Student: A phenylalanine sits near a run of acidic residues at this site on the target, a response regulator from Bacteroidota.

The target sequence is: MTIFLTDDDSDDCMLFSEALRESHSDVSLNVTTDGVKLMEMLHEMPPSPPMVLFLDLNMPRKNGFECLDEIRKSPNLKDIPIIIFSTSSNTDIIDRTYSQGANYFISKPNSFVLLKKAIEHILSFDSTQLNKKPLREKYVINVA

The starting minibinder, 84 residues long, is: HNLKGLSRPELLEVIRKELLDQLYDVVIAIKNLQQEAMDGIERMGISEEDFYKTKQGKDIAAKIRVLEIRKAELFGDLAFLASQ

Co-folded model of the target and the binder:
């Protein structure tokens, strides 16, 4: 399993990396720090399954909404499993990303323990669960 | 939490996890203050620069500065722990 994380905040990236190491030290992590770099990487080195992309929304140059739209419109990339990983959780954002074709939505948790739980929960999905678009009522993953 | 009977590596791991928890809390607190500032800017309809000249903006900036110092201390503690 390879996890991709795109997030412009170095603290978020470091803490995500530490949480992953504690939960699944054998899982590869690839980090990009903005949407332009993400799209370049995806086009140059298309990831092989099994994989998942954790995608932050608020990023400079190319935001997560733009990345999501471009990925879903690209024939070579459209089936990439995408977890929206955002500090914002208002219903407009959740509904927008669902309609754009994201697979799941996770609000960035308020503790390191909950961050580990969120990562463990996603990594427990089989390829069927990870690649499908769930019903709207199951789209938001709560890790309380 | 019972720490009796832990080996040195196990004890260091418990401490490391506690430091990571505290670090995460500090990072979240900074983000919440930044969001509070963004909400205030939107509500007042002013520039970011002008917001930070207000009393509310100065209070938020001061709180963020304190938290940034704590964040740096926690990173230092984690680095020290890794050297043990």
């Amino acid at each position: 399993m390879t996890i991709f994380l795109t997030d412009d905040d170095s603290d978020d990236c470091m803490l995500f990396s530490e949480a992953l190491r504690e939960s699944h030290s054998d899982v590869s992590l690839n980090v990009t720090t903005d949407g332009v770099k993400l799209m370049e990487m995806l086009h140059e080195m298309p990831p092989s399954p099994p994989m998942v992309l954790f995608l932050d929304l608020n990023m400079p140059r190319k935001n997560g909404f733009e990345c999501l739209d471009e990925i879903r419109k690209s024939p070579n990339l459209k089936d990439i499993p995408i977890i929206i990983f955002s500090t914002s959780s208002n219903t407009d954002i959740i509904d927008r990303t669902y309609s754009q074709g994201a697979n799941y939505f996770i609000s960035k948790p308020n503790s390191f323990v909950l961050l580990k739980k969120a990562i463990e929960h996603i990594l427990s999905f089989d390829s069927t669960q990870l690649n499908k678009k769930p019903l709207r009522e199951k789209y938001v993953i709560n890790v309380a | 939490h019972n720490l009796k009977g832990l080996s040195r590596p196990e004890l260091l791991e418990v401490i490391r996890k506690e430091l990571l928890d505290q670090l995460y809390d500090v990072v979240i607190a900074i983000k919440n203050l930044q969001q509070e500032a963004m909400d205030g800017i939107e509500r007042m309809g002013i520039s970011e620069e002008d917001f930070y000249k207000t009393k509310q903006g100065k209070d938020i900036a001061a709180k963020i500065r304190v938290l940034e110092i704590r964040k740096a201390e926690l990173f230092g503690d984690l680095a020290f722990l890794a050297s043990q």

How do they meet?

Tutor: The binder's first helix lies across the target's Phe112 and Leu15 and reaches its acidic Asp9, Asp11 and Asp12. The binder's third helix touches target Asp11 and Met14. All structures here, and all verdicts on whether a substitution helps, harms or leaves binding alone, are computed rather than measured.

Student: What does D25T do in the binder's first helix?

Tutor: Its predicted effect is strongly positive, and this variant becomes the working design. Asp25 only grazes target Asn110 and Ser111, and threonine only grazes Asn110, so their own contacts explain little. Elsewhere, binder Ile28 now packs against target Lys108, binder Lys31 against target Asp12, and binder Gln35 hydrogen-bonds to target Asn58. Perhaps the helix settles better without the charge.

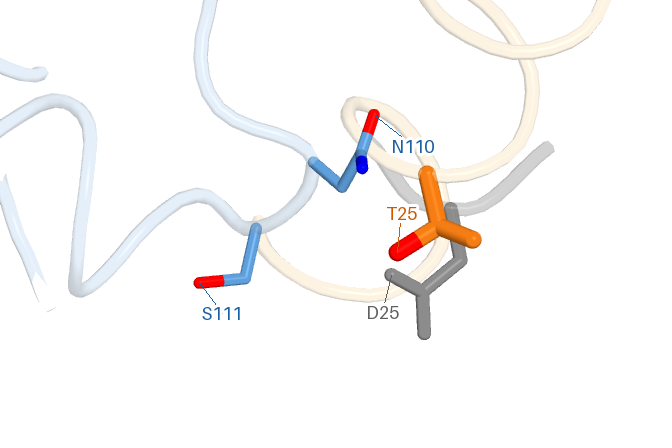
D25T beside target Asn110 and Ser111, with the old side chain gray, the new one orange and target residues blue. The close-ups each come from a single predicted structure, whose polar contacts are dashed; the text follows the consensus of the predictions, so the two can differ.

Student: And Q35S, farther along that helix?

Tutor: The predicted effect is negative. Gln35 hydrogen-bonds to target Asn58 and Thr87 and rests against Ser88. Serine bonds only to Ser88, probably being too short to reach the other partners.

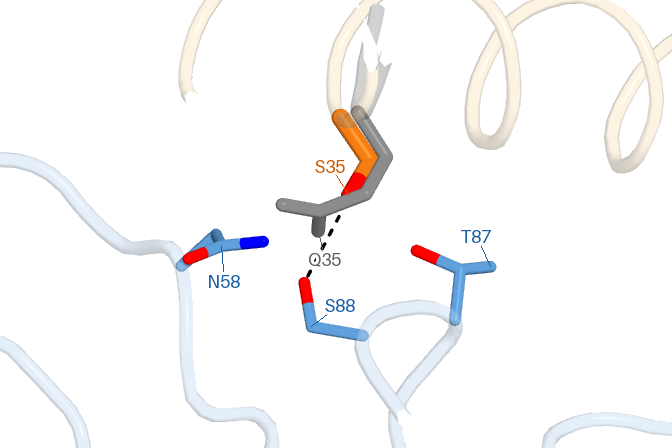
Q35S with target Asn58, Thr87 and Ser88.

Student: What happens with L20A?

Tutor: It has a large negative predicted effect. Binder Leu20 lies against target Phe112, whereas the alanine variant cannot be placed reliably on the target. A methyl group presumably covers too little of this hydrophobic patch.

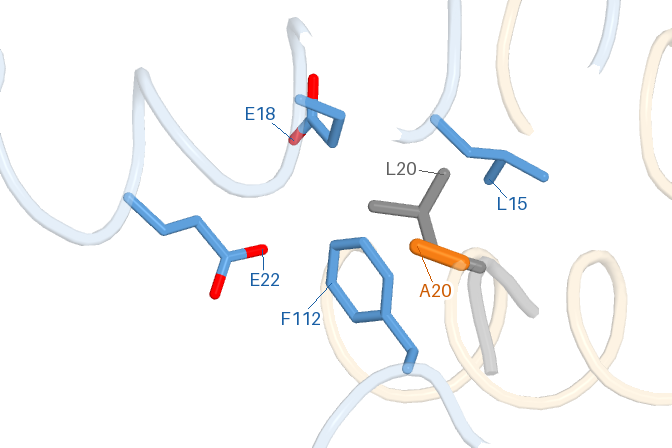
L20A with target Leu15, Glu18, Glu22 and Phe112.

Student: How does Q35M compare with the working design?

Tutor: The prediction is negative, so Gln35 stays. Methionine touches target Thr87 and Ser88 but makes none of glutamine's hydrogen bonds, and binder Met38 loses contact with target Asn58. Length without a polar tip seems insufficient for these loops.

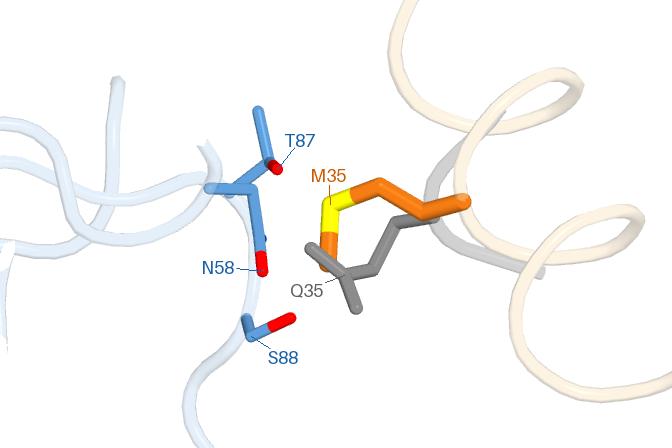
Q35M beside target Asn58, Thr87 and Ser88.

Student: What about K31Y, a helical turn earlier?

Tutor: Here the predicted effect is strongly negative. Lys31 contacts target Asp9 and forms a salt bridge with Asp12, though it also sits near the target's positively charged Lys108. Tyrosine trades all this for packing against target Thr87, while binder Gln35 loses its bond to that threonine and binder Met38 leaves target Asn58. The ring may be too bulky for this polar spot.

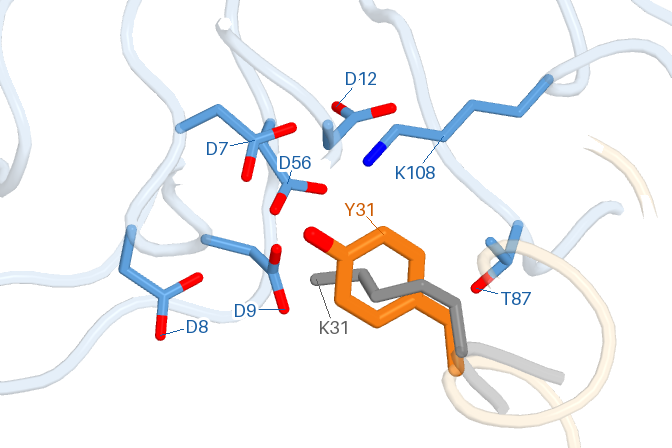
K31Y among target Asp9, Asp12, Thr87, Lys108 and their neighbors.

Student: And K31Q at the same position?

Tutor: That has a positive predicted effect and joins D25T in the working design. Glutamine gives up the salt bridge but hydrogen-bonds to target Asp9, Asp12 and Lys108 and touches Thr87. Binder Val27 also gains contact with target Asp12. A neutral amide both donates and accepts hydrogen bonds, which likely suits a site of mixed charge and removes the repulsion between lysines.

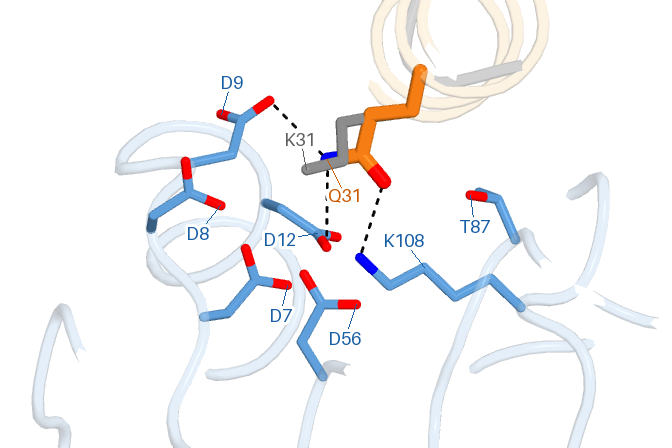
K31Q with nearby target residues, including Asp9, Asp12, Thr87 and Lys108.

Student: What does L23R do in the first helix?

Tutor: The effect is predicted to be strongly negative. Leu23 packs against target Leu15, while arginine instead forms a salt bridge with target Asp11. Binder Phe75 loses target Asp11 and Met14, and binder Val27 loses target Asp12. The new charge pair apparently cannot repay the lost packing.

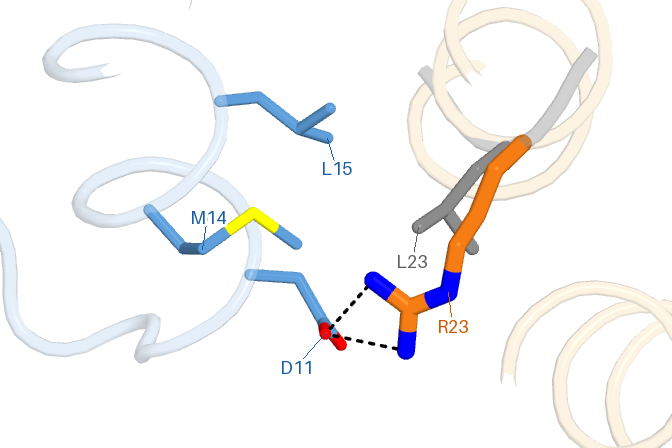
L23R with target Asp11, Met14 and Leu15.

Student: How about L23K?

Tutor: Its predicted effect is negative too, though less severe. Lysine pairs with target Asp11 and packs against it and Met14, which may soften the cost. Still, the contact with target Leu15 disappears, and binder Phe75 and Val27 suffer the same losses as with arginine.

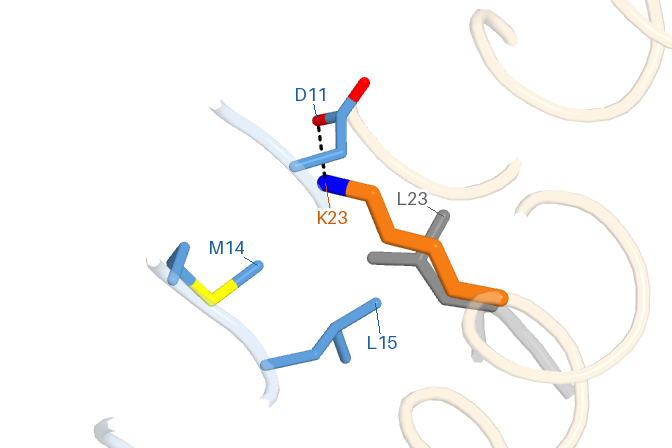
L23K beside target Asp11, Met14 and Leu15.

Student: What comes of I28V?

Tutor: A negative predicted effect. Binder Ile28 rests on target Lys108, whereas valine, one carbon smaller, merely brushes target Pro109 and Asn110. Binder Val27 also loses target Asp12. The position seems to need enough reach to meet the loop.

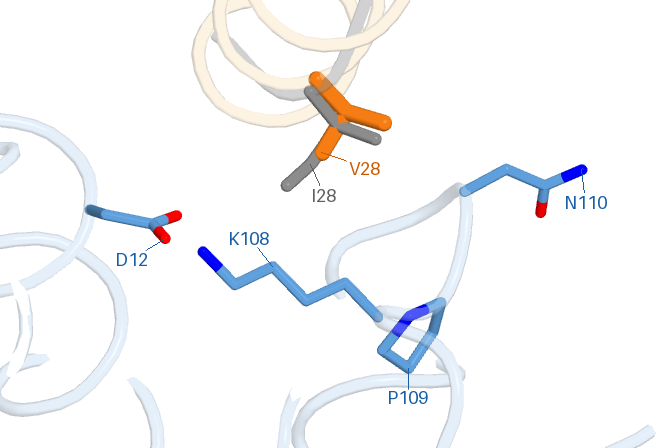
I28V with target Asp12, Lys108, Pro109 and Asn110.

Student: And I28M?

Tutor: The predicted effect is neutral, so Ile28 remains. Methionine keeps target Lys108 and adds Asn110, to which binder Asn32 now hydrogen-bonds. However, binder Asp21 loses its bond to the backbone of target Phe112, and binder Val27 loses target Asp12. The gains and losses may cancel.

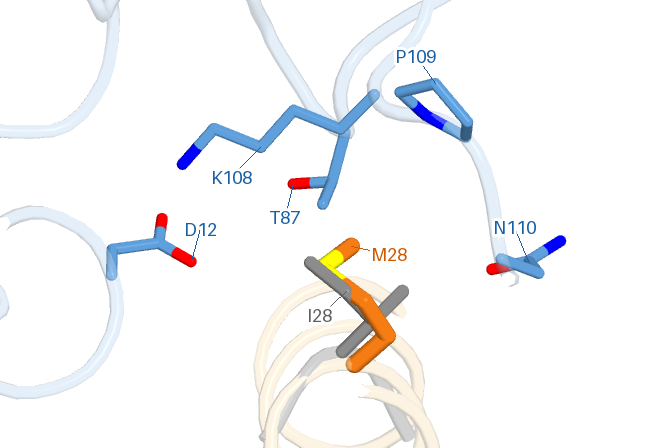
I28M with target Asp12, Thr87, Lys108, Pro109 and Asn110.

Student: Over on the third helix, what does K71Y do?

Tutor: This variant comes out strongly negative in the prediction. Lys71 forms a salt bridge with target Asp11. Tyrosine still touches that aspartate and hydrogen-bonds to it, but lacks the positive charge that probably matters here. The first helix also loses contacts, including the bonds from binder Gln31 to target Lys108 and from binder Gln35 to target Thr87.

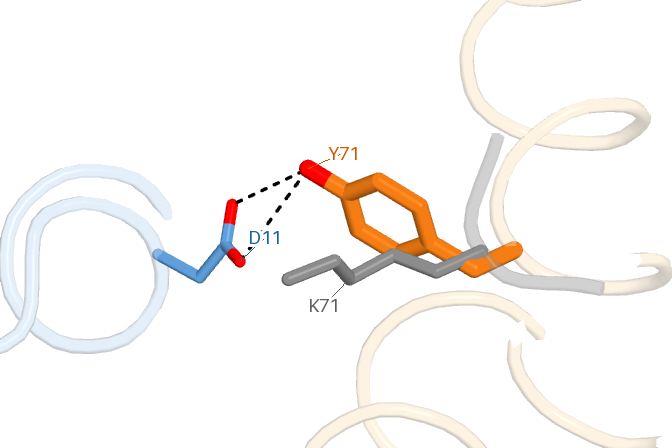
K71Y beside target Asp11.

Student: Back on the first helix, how does Q35D fare?

Tutor: Predicted binding is essentially unchanged, and Gln35 is kept. Aspartate preserves the hydrogen bonds to target Asn58 and Thr87 and also bonds to Ser88, including its backbone. Binder Thr25 gains a bond to the backbone of target Asn110, while binder Tyr24 loses its bond to that of target Pro109, and binder Val27 leaves target Asp11. Taken with serine and methionine, this suggests that bonding to Asn58 and Thr87 is what counts.

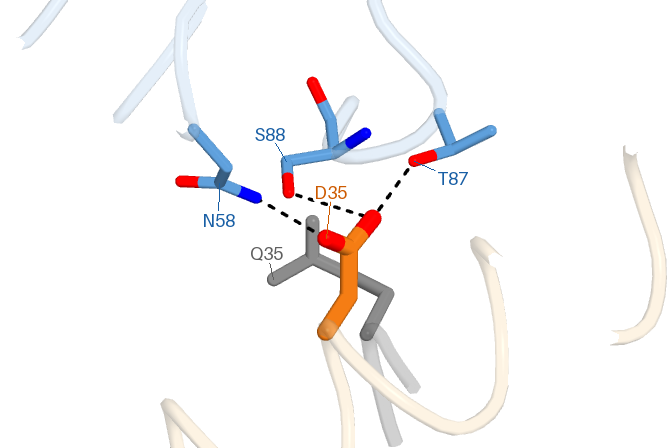
Q35D with target Asn58, Thr87 and Ser88.

Student: What about M38K, one turn farther on?

Tutor: It is neutral in the prediction and is not carried forward. Methionine packs against target Asn58 and lysine hydrogen-bonds to it, apparently an even exchange.

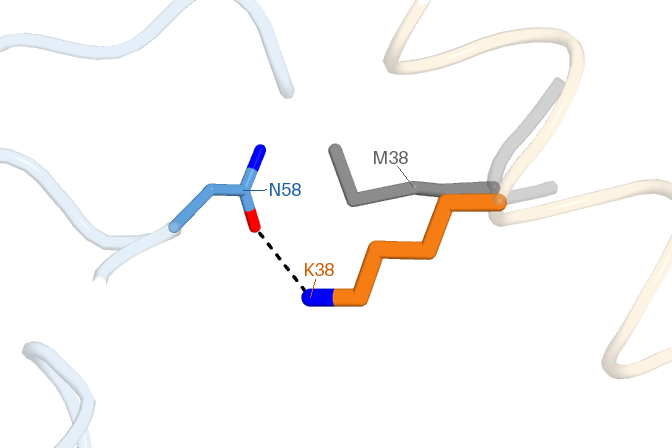
M38K beside target Asn58.

Student: What does L20I change?

Tutor: The predicted effect is positive, and the working design takes it on. Leu20 touches target Glu18 and Phe112 at this stage, and isoleucine keeps both while adding Leu15. Branching closer to the backbone may fit this patch better. Binder Ile28 and Asn32 also gain contacts with target Asn110, although binder Asp21 loses its bond to the backbone of target Phe112.

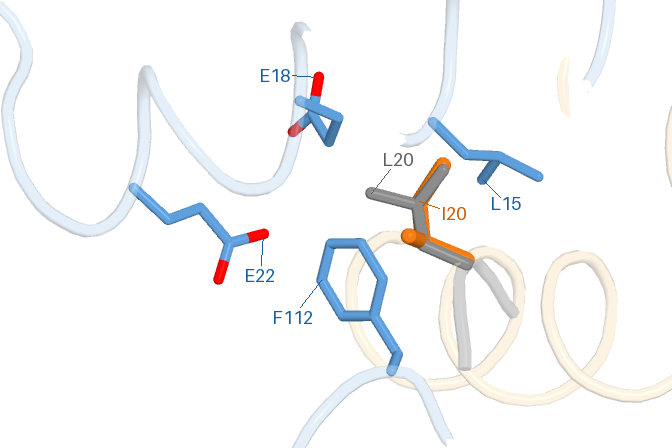
L20I with target Leu15, Glu18, Glu22 and Phe112.

Student: And Y24S, in the middle of that helix?

Tutor: A strongly negative effect is predicted. Tyr24 nestles among target Leu15, Pro109, Asn110, Ser111, Phe112 and Leu115, and hydrogen-bonds to the backbone of Pro109. With serine, no dependable bound arrangement emerges. Tyrosine likely serves as an anchor, and serine's hydroxyl comes with neither the ring's surface nor its reach.

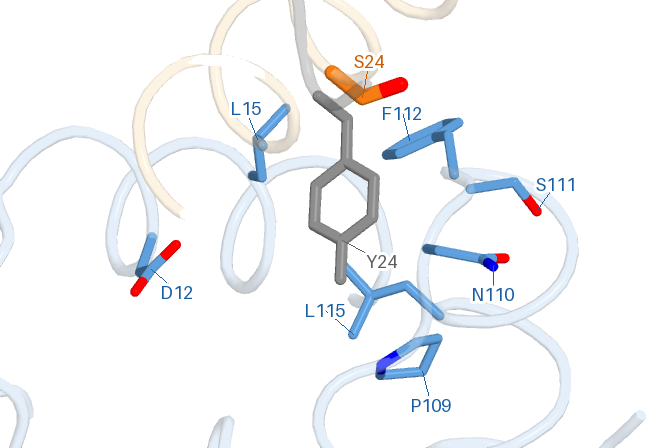
Y24S among target Asp12, Leu15, Pro109, Asn110, Ser111, Phe112 and Leu115.

Student: How does L23F do?

Tutor: Its predicted effect is negative. Phenylalanine keeps leucine's contact with target Leu15 and adds Asp11 and Met14, but binder Phe75 loses those same partners. Every replacement tried for Leu23 costs Phe75 this packing, so leucine may work by leaving its neighbor room.

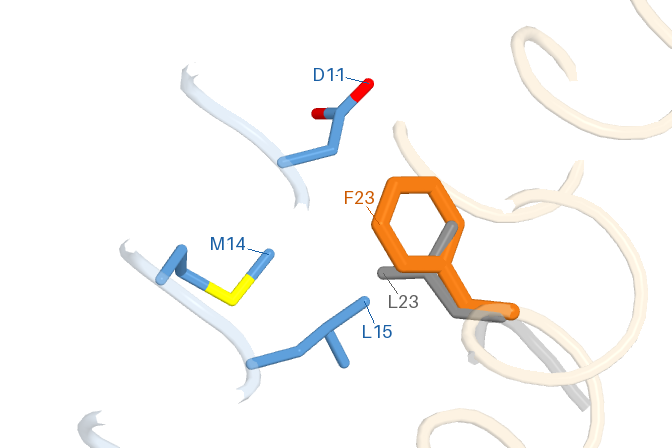
L23F with target Asp11, Met14 and Leu15.

Student: What happens with D21S?

Tutor: The prediction shows no real change, so binder Asp21 stays. Aspartate lies against target Phe112, which serine hardly reaches. Binder Lys17 gains contact with target Glu22, while binder Ile20 loses target Leu15. The aspartate's packing appears dispensable.

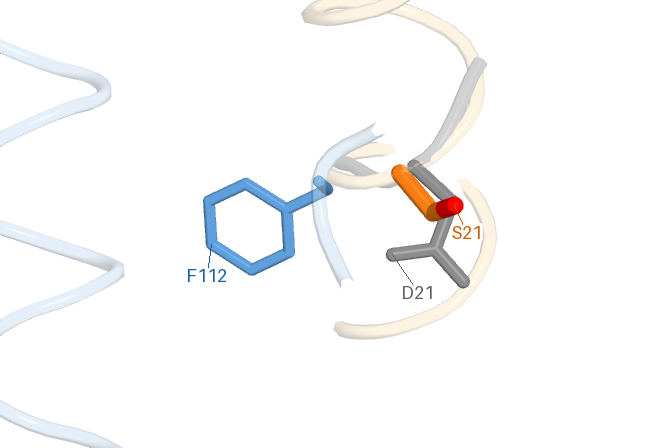
D21S beside target Phe112.

Student: And M38D?

Tutor: Again the predicted effect is neutral, and Met38 is retained. Aspartate gives up the packing against target Asn58 and finds no lasting partner. Together with the lysine variant, this suggests that the position contributes little.

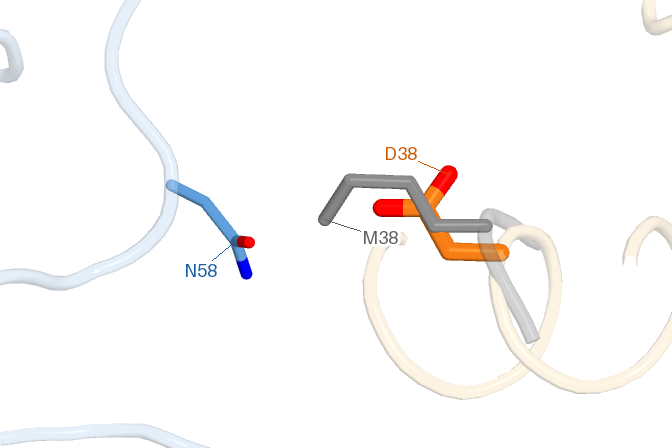
M38D with target Asn58.

Student: What does Q31N do?

Tutor: It leaves predicted binding about level, so Gln31 stays. In the working design, glutamine hydrogen-bonds to target Asp9 and Lys108 and rests against Asp12. The shorter asparagine bonds only to Asp12, and binder Ile20 loses target Leu15. The contacts do not explain the tie, but a compact neutral amide may matter more than its exact partners.

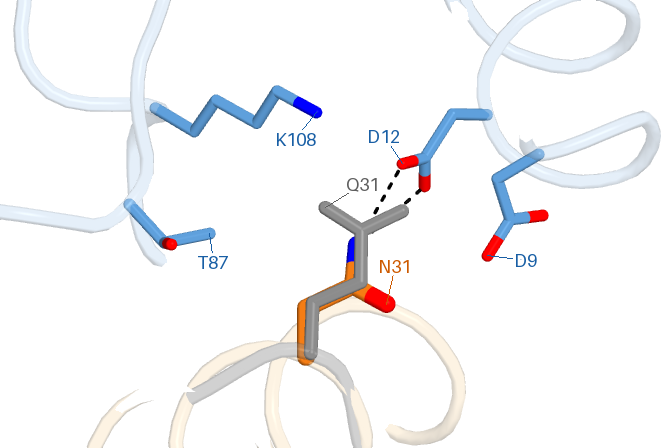
Q31N with target Asp9, Asp12, Thr87 and Lys108.

Student: Which design is best overall?

Tutor: The one carrying D25T+K31Q+L20I, which has a confidently modelled interface and is predicted to bind far better than the start.

Its sequence is: HNLKGLSRPELLEVIRKELIDQLYTVVIAIQNLQQEAMDGIERMGISEEDFYKTKQGKDIAAKIRVLEIRKAELFGDLAFLASQ

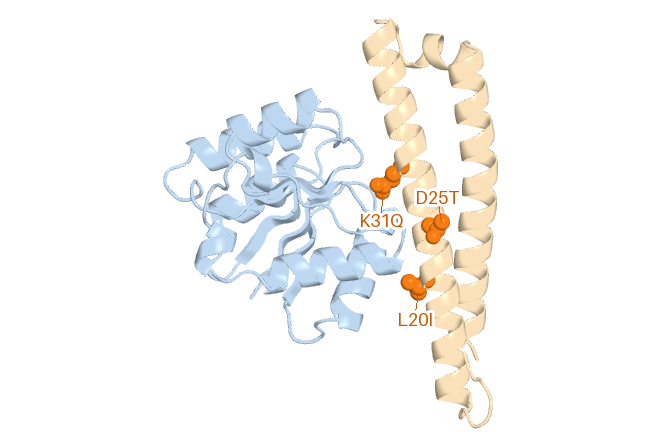
The whole final complex, with the target pale blue, the binder pale orange and side chains that differ from the start as orange spheres.

Student: So what does this target want from a binder?

Tutor: The predictions favor a hydrophobic center around target Leu15 and Phe112, built from binder Tyr24 as the apparent anchor, Ile20 beside it and Leu23 leaving room for Phe75. Binder position 28 does best with the reach of isoleucine or methionine, and position 25 with threonine rather than aspartate.

Around that center, they favor a neutral amide at binder position 31, facing the target's mixed charges, glutamine or aspartate at 35 to bond with target Asn58 and Thr87, and lysine at 71 to pair with target Asp11. Binder positions 21 and 38 tolerate the substitutions tried.

The predictions argue against shrinking binder positions 20, 24 or 28, placing tyrosine at 31 or 71, using serine or methionine at 35, and putting a positive charge or an aromatic ring at 23, where new contacts come at the expense of existing packing.